The starting design is a 94-residue minibinder that lies against a Bacillus site-specific integrase, gripping it mainly with its first and fourth helices.

Target sequence: MNNFQMNVESFLLHCDAKRLSRKTIRSYEQTLKLFASYLERELKVTDVDKVKPLHIRIYIKYLRRLHGMNHPERVRRIPVSAKRKLSEVIF

Starting design: NEEESKEEIFGIFQIIALSIGVVLPILALFEEEEEEEEEEEEEEAEEELTQISRDERELREKARSNPKARELDREFVESARELFEEVEEAEEEQ

Predicted structure:
């Protein structure tokens, strides 16, 4: 378990101590573990202090390629709630 | 201090978790909307969903007080804006 992964576990315990819902904590766990795996495997980043904006951009571009932003037929099935959440972050 | 360093790290993880959690449902094409029941319940629980959204906004804003987390958040917002525009364009073209 690398430094980043150890800190993910510490963060999840912190969230539990602050009484965030189990559904939220599970979502954070899944999200952060996928990102951690990508950082180590593809970008060779294992220290949270070395995570930079470039790594965020690369990961999002990877997700876009992997999950079909290059396949327009998939865009038509996006839930309204997901689109609303996205707009709330932007604005 | 080491305590300040921990808060900084937690802010970074908070931003990452919230940010990817917003993007992933749009990109991941999750399990076919088998959870249509959740959408129905979401509609009935509008005030609860609004409260969850406010809670997430507060967590994000608190995490933005951390300079490193704020820097990462700006990159995410920029990427999210591009994604939002692509979704809007695709919907209008269909």
């Amino acid at each position: 378990m690398n430094n980043f992964q150890m800190n993910v576990e510490s963060f999840l315990l912190h969230c539990d101590a602050k009484r965030l819902s189990r559904k939220t904590i599970r979502s954070y766990e899944q999200t952060l573990k996928l990102f951690a795996s990508y950082l180590e495997r593809e970008l060779k980043v294992t220290d949270v202090d070395k995570v930079k904006p470039l790594h965020i951009r690369i990961y999002i571009k990877y997700l876009r390629r992997l999950h079909g932003m290059n396949h327009p037929e998939r865009v038509r099935r996006i839930p309204v709630s997901a689109k609303r959440k996205l707009s709330e972050v932007i604005f | 201090n080491e305590e300040e360093s921990k808060e900084e790290i937690f802010g970074i993880f908070q931003i990452i978790a919230l940010s990817i959690g917003v993007v992933l449902p749009i990109l991941a094409l999750f399990e076919e909307e088998e959870e249509e029941e959740e959408e129905e319940e979401e509609e009935e629980a509008e005030e609860e969903l609004t409260q969850i959204s406010r809670d997430e906004r507060e967590l994000r804003e608190k995490a933005r007080s951390n300079p490193k987390a704020r820097e990462l958040d700006r990159e995410f917002v920029e990427s999210a804006r591009e994604l939002f525009e692509e979704v809007e364009e695709a919907e209008e073209e269909q």

In helix 1, the binder's Phe13 nestles among target Phe4, Val8, Phe11 and Leu32. In helix 4, its Phe76 meets target Ile60 and Val89, and its Phe84 meets target Leu86 and Ile90. All structures and binding effects here are computed rather than measured, and may be mistaken. Every substitution is in the binder, and each mutant is compared with the reference, the leading design up to that point.

## Mutant 1

Problem: Is binding preserved with glutamate in place of Ile26, arginine in place of Glu46 and methionine in place of Arg81?

Solution: No, predicted binding is greatly reduced, and no reliable pose emerges. Glu26 may bring charge against target Ile78 and Leu86, while Arg46 could repel target Arg84, formerly a salt-bridge partner.

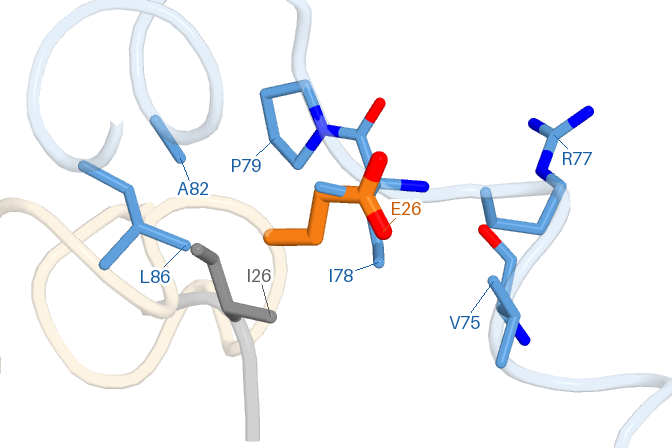
Glutamate in place of Ile26, overlaid on the reference pose near target Ile78, Ala82 and Leu86 (old side chain gray, new orange, target residues blue). These views use one predicted model apiece and draw its polar contacts as dashes; only those that persist from model to model count as bonds in the text.

## Mutant 2

Problem: Explain what methionine in place of Arg57, alanine in place of Val87 and asparagine in place of Gln94 do to binding.

Solution: They leave predicted binding about unchanged, so the reference stays. Ala87 gives up packing on target Ile78 and Lys83, but the pose shifts and the binder's Leu29 reaches Ile78, perhaps compensating.

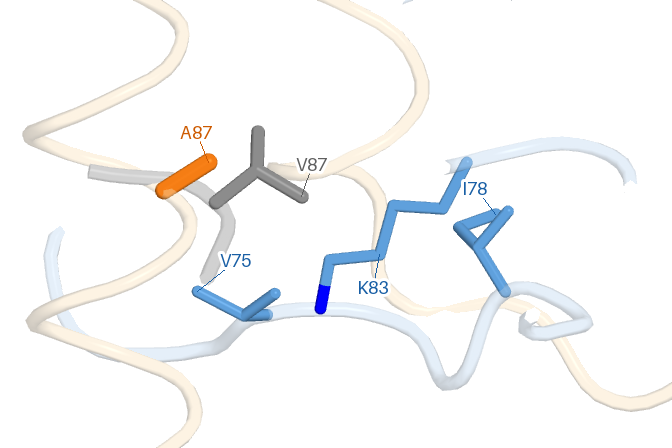
Alanine in place of Val87, with target Val75, Ile78 and Lys83.

## Mutant 3

Problem: Predict how leucine in place of Phe10, lysine in place of Val77 and tyrosine in place of Phe84 affect complex formation.

Solution: Complex formation is predicted to be disfavoured. Tyr84 keeps target Leu86 and Ile90 but loses Lys83, Ser87 and Phe91. Its hydroxyl may suit this largely nonpolar patch poorly, though the other substitutions could contribute.

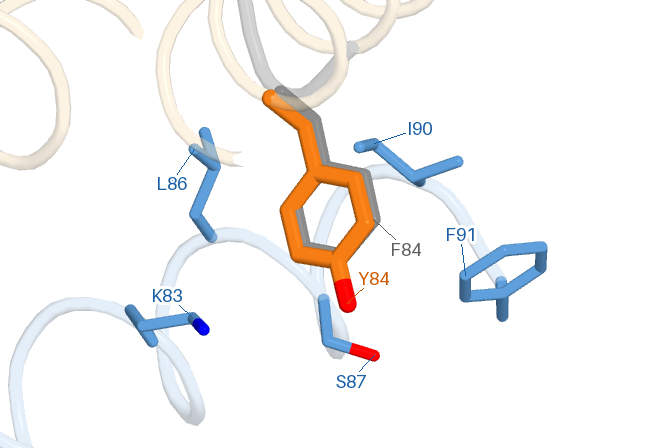
Tyrosine in place of Phe84, with target Leu86, Ile90 and Phe91.

## Mutant 4

Problem: Describe the change in predicted affinity with tyrosine in place of Ile9, leucine in place of Ile16 and valine in place of Leu72.

Solution: Predicted affinity falls sharply, with no dependable pose. The original residues touch target Val48, Phe35 and Ile56 respectively, among others. Altering their size or branching may spoil the fit, but no single cause can be identified.

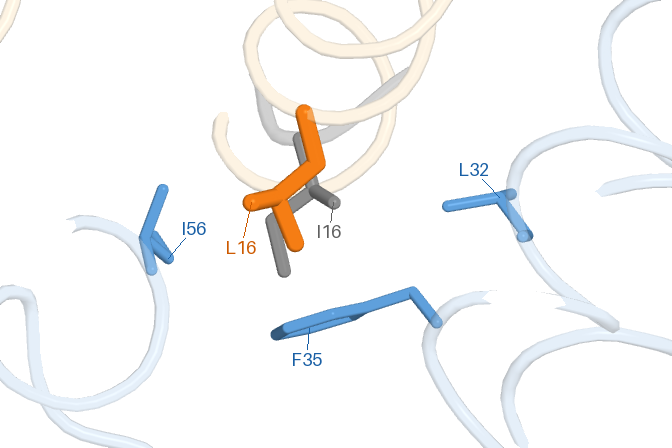
Leucine in place of Ile16, with target Leu32, Phe35 and Ile56.

## Mutant 5

Problem: Is binding preserved with phenylalanine in place of Leu18, isoleucine in place of Leu59 and tyrosine in place of Phe76?

Solution: No, it is predicted to be much weaker, and the binder cannot be placed reliably. Tyr76 might bury a hydroxyl against target Ile60 and Val89, or Phe18 might crowd target Tyr28.

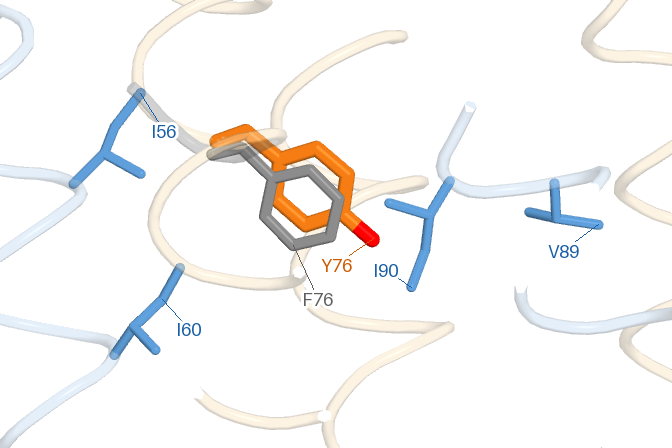
Tyrosine in place of Phe76, with target Ile56, Ile60 and Val89.

## Mutant 6

Problem: Explain what methionine in place of Ala17 and leucine in place of Glu71 do to binding.

Solution: They severely impair predicted binding, leaving the pose unresolved. Ala17 sits against target Tyr28 and Leu32, where methionine plausibly lacks room. Changing Glu71, beside target Pro53, may also matter.

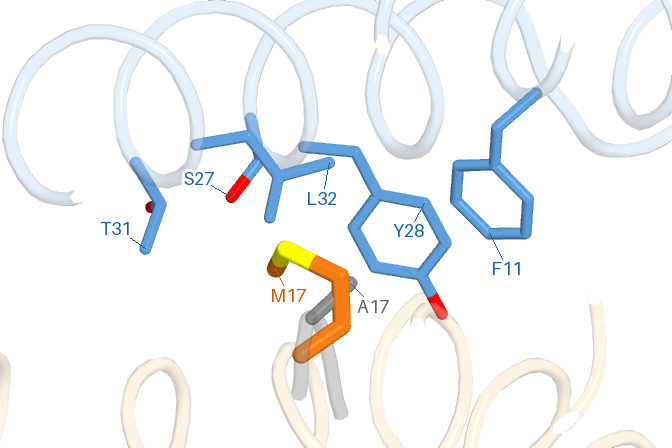
Methionine in place of Ala17, with target Phe11, Tyr28 and Leu32.

## Mutant 7

Problem: Predict how methionine in place of Gln14 and lysine in place of Gly21 affect complex formation.

Solution: Complex formation is predicted to be favoured, and this mutant becomes the reference. Met14 forfeits a hydrogen bond to target Tyr28 but still lies against that ring and Phe11, which probably suit its nonpolar chain. Lys21 only grazes the target, though replacing glycine may steady the helix. As the pose shifts, the binder's Phe10 gains target Cys15 and Lys18.

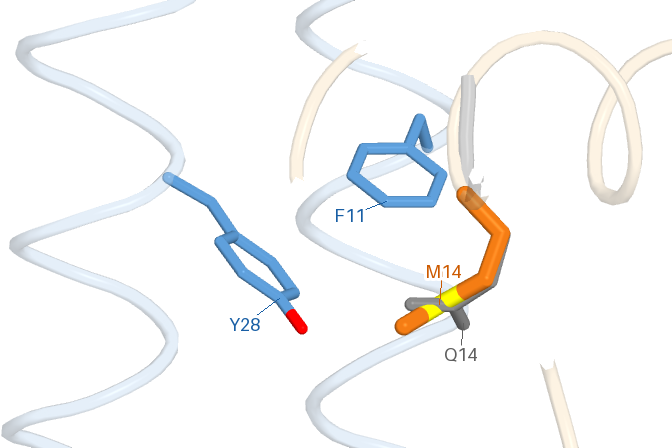
Methionine in place of Gln14, with target Phe11 and Tyr28.

## Mutant 8

Problem: Describe the change in predicted affinity with tyrosine in place of Lys21, histidine in place of Phe30 and isoleucine in place of Phe84.

Solution: Predicted affinity falls steeply. Tyr21 gains packing, but His30 loses steady contact, and Ile84 keeps target Leu86 while losing Ser87, Ile90 and Phe91. Isoleucine may be too short to span that patch.

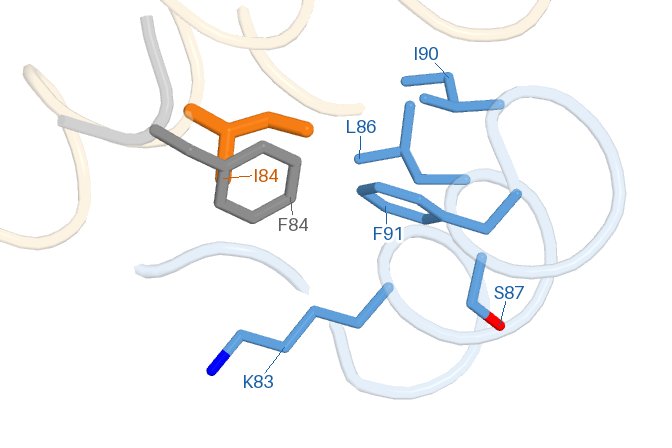
Isoleucine in place of Phe84, with target Leu86, Ile90 and Phe91.

## Mutant 9

Problem: Is binding preserved with asparagine in place of Phe10, aspartate in place of Thr50 and isoleucine in place of Leu83?

Solution: Yes, it is essentially preserved in the prediction, and the reference stays. Asn10 loses target Cys15 and Lys18, while Asp50 adds a salt bridge to target Lys85, possibly offsetting that loss.

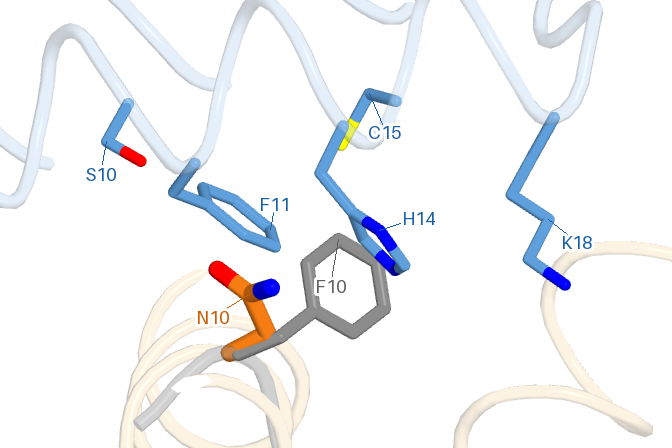
Asparagine in place of Phe10, with target Phe11, His14, Cys15 and Lys18.

## Mutant 10

Problem: Explain what leucine in place of Ile20, isoleucine in place of Val23 and arginine in place of Val77 do to binding.

Solution: They enhance predicted binding, and all three are carried forward. Leu20 retains target Thr31, Phe35 and Tyr59, and Ile23 still only brushes target Ile60. Arg77 trades contact with target Phe91 for packing and a backbone hydrogen bond at Ile90. That bond may help, as may the shifted pose.

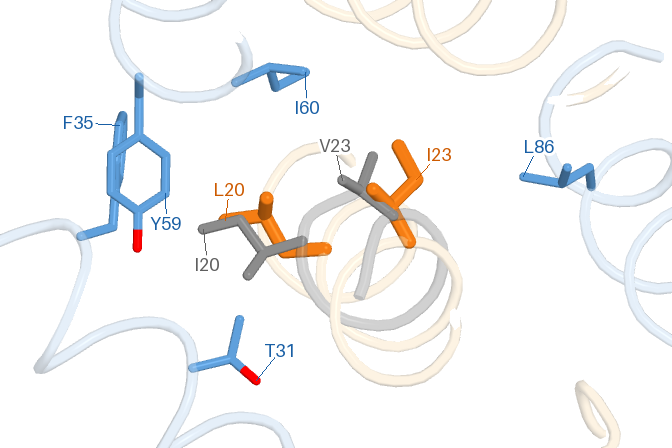
Leucine in place of Ile20 and isoleucine in place of Val23, with target Thr31, Phe35, Tyr59 and Ile60.

## Mutant 11

Problem: Predict how isoleucine in place of Leu18, alanine in place of Ile26 and tyrosine in place of Phe30 affect complex formation.

Solution: Complex formation is predicted to be favoured, making this the reference. Ile18 rests more fully on target Tyr28, Ala26 touches target Lys85 as well as Leu86, and residue 30 moves from target Val75 to Thr31. The small alanine may allow a closer approach, but the credit cannot be divided.

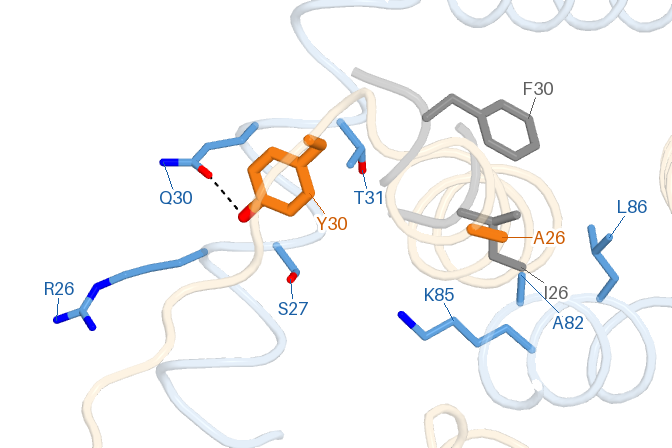
Tyrosine in place of Phe30 and alanine in place of Ile26, with the earlier binder overlaid on the mutant's pose near target Thr31, Lys85 and Leu86.

## Mutant 12

Problem: Describe the change in predicted affinity with glutamine in place of Glu56, tryptophan in place of Phe76 and leucine in place of Ala80.

Solution: Predicted affinity falls greatly, and no credible pose is found. Trp76 and Leu80 may overfill the space beside target Ile56, Ile60 and Val89. Replacing Glu56 may also disturb its hydrogen bond to target Tyr28.

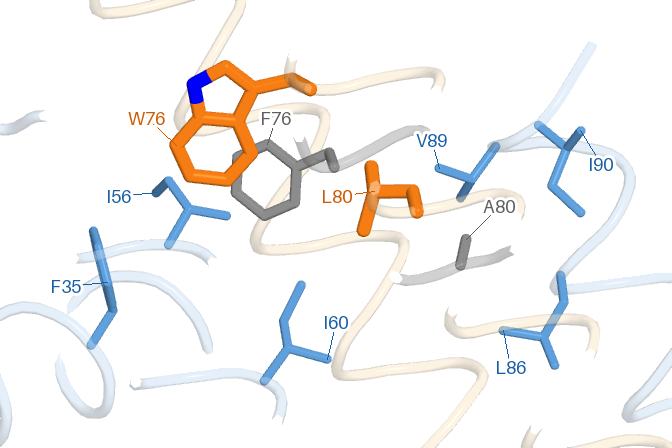
Tryptophan in place of Phe76 and leucine in place of Ala80, overlaid on the reference pose near target Ile56, Ile60 and Val89.

## Mutant 13

Problem: Is binding preserved with leucine in place of Phe13, phenylalanine in place of Tyr30 and isoleucine in place of Val87?

Solution: No, predicted binding is reduced. Leu13 no longer reaches target Leu32, suggesting an underfilled pocket. Phe30 also swaps target Thr31 for Ile78, while Ile87 keeps valine's partners.

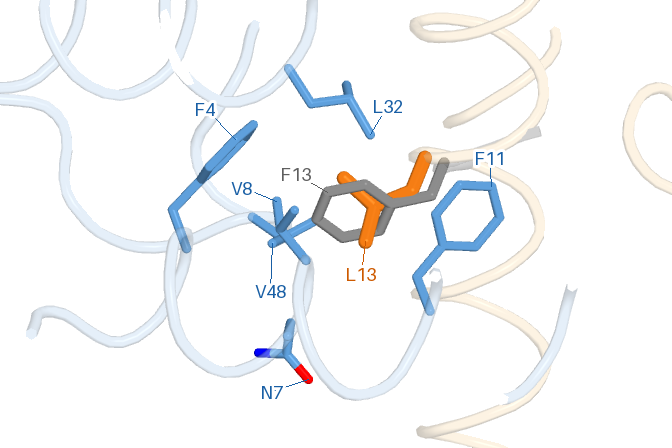
Leucine in place of Phe13, with target Phe4, Val8, Phe11 and Leu32.

## Mutant 14

Problem: Explain what leucine in place of Phe10, lysine in place of Glu56 and phenylalanine in place of Val87 do to binding.

Solution: They greatly impair predicted binding, despite new contacts. Phe87 adds target Leu86, and Lys56 pairs with target Glu88 but abandons the hydrogen bond to Tyr28. Losing that bond may cost more than the additions provide. Leu10 also loses target Lys18.

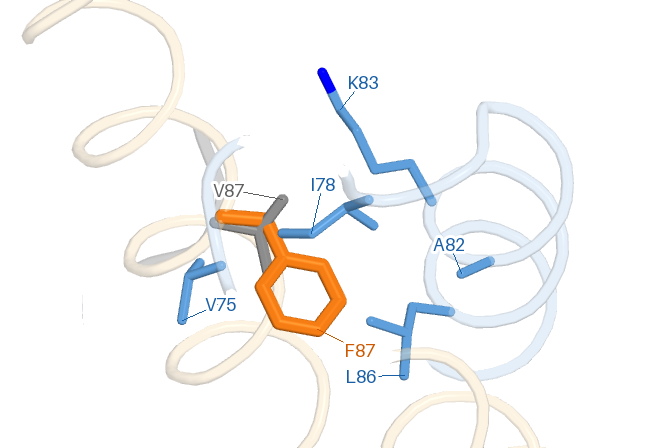
Phenylalanine in place of Val87, with target Ile78, Lys83 and Leu86.

## Mutant 15

Problem: Predict how leucine in place of Phe10, phenylalanine in place of Tyr30 and glycine in place of Ser79 affect complex formation.

Solution: They are predicted to leave it largely unaffected, so the reference stays. Phe30 keeps target Thr31 and adds Gln30 and Leu34, while Leu10 loses target Lys18 and Gly79 loosens from target Ile60. Leu10 and Phe30 thus seem tolerable, which points to other causes in mutants 13 and 14.

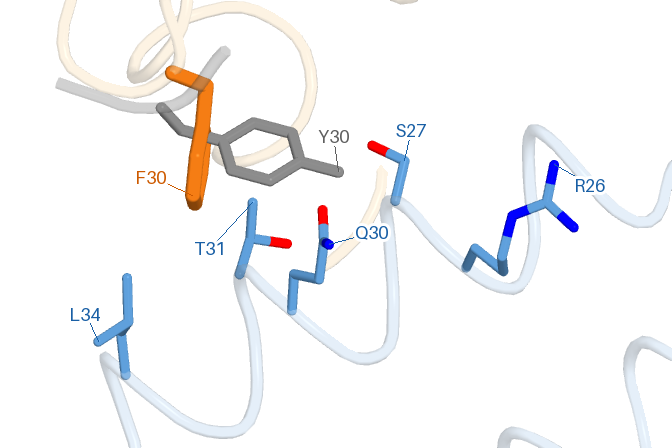
Phenylalanine in place of Tyr30, with target Gln30, Thr31 and Leu34.

## Mutant 16

Problem: Describe the change in predicted affinity with arginine in place of Glu56, glutamate in place of Val87 and glutamine in place of Glu91.

Solution: Predicted affinity falls sharply. Glu87 takes over the salt bridge to target Lys83 that Gln91 gives up, but brings charge beside nonpolar Ile78. Arg56 leaves target Tyr28 for Val89 and Ile90, again suggesting that glutamate's hydrogen bond matters.

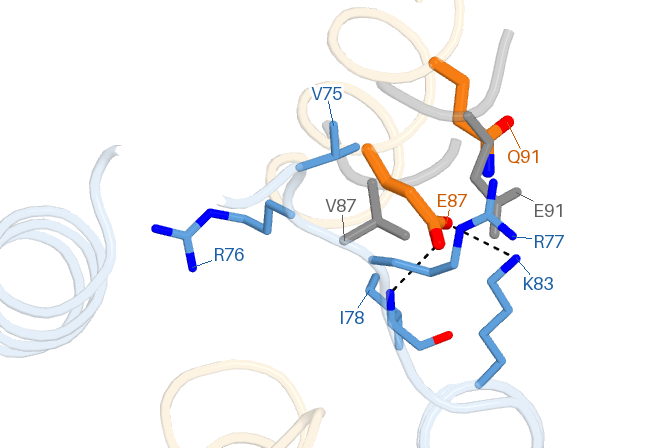
Glutamate in place of Val87 and glutamine in place of Glu91, with target Arg77, Ile78 and Lys83.

## Mutant 17

Problem: Is binding preserved with phenylalanine in place of Tyr30, glutamine in place of Glu56 and glutamate in place of Lys62?

Solution: No, predicted binding is greatly reduced. Gln56 leaves target Tyr28 for Val89, and Phe30 makes no lasting contact. Since Phe30 is tolerated in mutant 15 and residue 62 stays clear of the target, Gln56 is the likeliest cause.

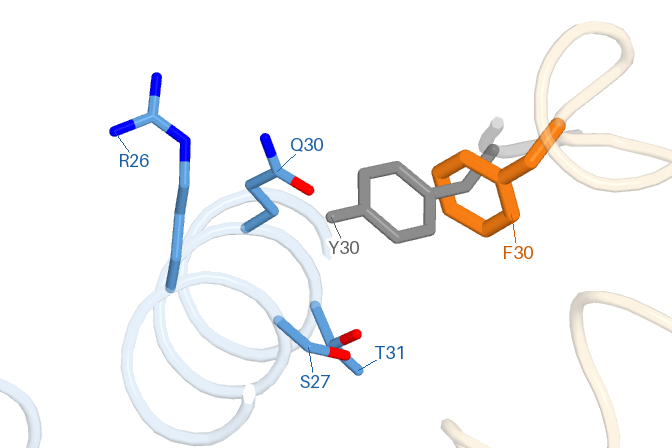
Phenylalanine in place of Tyr30, with target Ser27, Gln30 and Thr31.

## Mutant 18

Problem: Explain what aspartate in place of Leu27, tyrosine in place of Glu33 and aspartate in place of Lys68 do to binding.

Solution: They severely impair predicted binding. Asp27 loses packing on target Leu63 and a backbone hydrogen bond to His67. Asp68 cannot donate lysine's hydrogen bonds to the backbone of target Asp49 and Val51, which may outweigh any relief from repulsion by Lys52. Residue 33 stays out of contact.

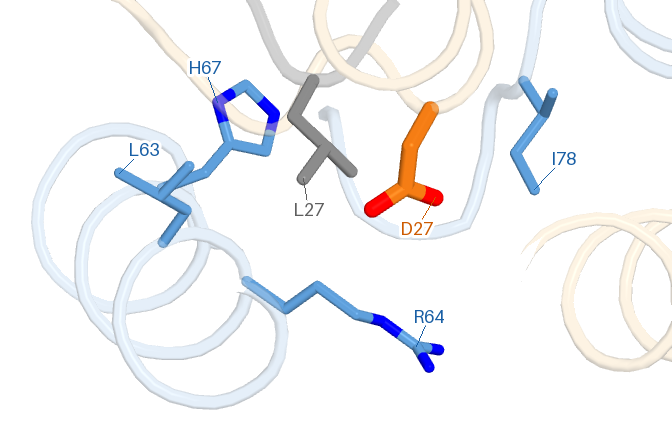
Aspartate in place of Leu27, with target Leu63, Arg64 and His67.

## What the target wants

The best design is mutant 11, predicted to bind far better than the start. It carries Met14, Ile18, Leu20, Lys21, Ile23, Ala26, Tyr30 and Arg77.

Final design: NEEESKEEIFGIFMIIAISLKVILPALALYEEEEEEEEEEEEEEAEEELTQISRDERELREKARSNPKARELDREFRESARELFEEVEEAEEEQ

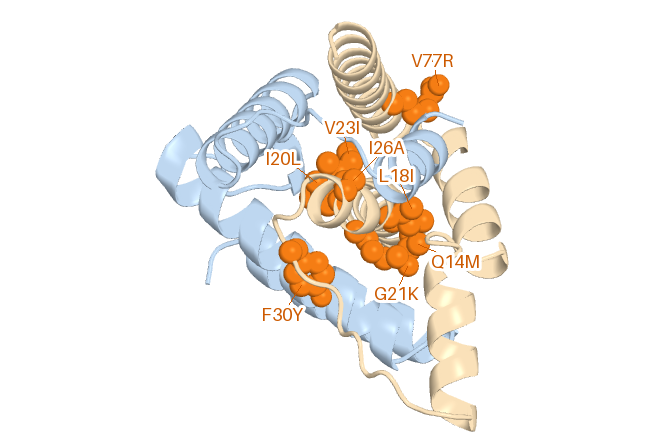
The final complex, with the target pale blue, the binder pale orange and side chains that differ from the start as orange spheres.

Because substitutions come in groups, each preference is an inference. On binder helix 1, the predictions favour phenylalanine at 13 to fill the pocket around target Phe11, nonpolar Met14 and Ile18 against target Tyr28, a small residue at 17, and aliphatic side chains at 16, 20, 26 and 27. On helix 4, they favour phenylalanine at 76 against target Ile56 and Ile60 and at 84 against target Leu86 and Ile90, with compact nonpolar residues at 80 and 87.

Among polar contacts, the predictions favour Glu56 bonded to target Tyr28, since every mutant replacing it fares far worse, and Lys68 and Arg77 bonded to the target's backbone. Binder positions 10 and 30 appear more forgiving. The changes to avoid, by these predictions, are acids at 26, 27 or 68, extra bulk at 17, 76 or 80, and smaller or more polar replacements for Phe13 and Phe84.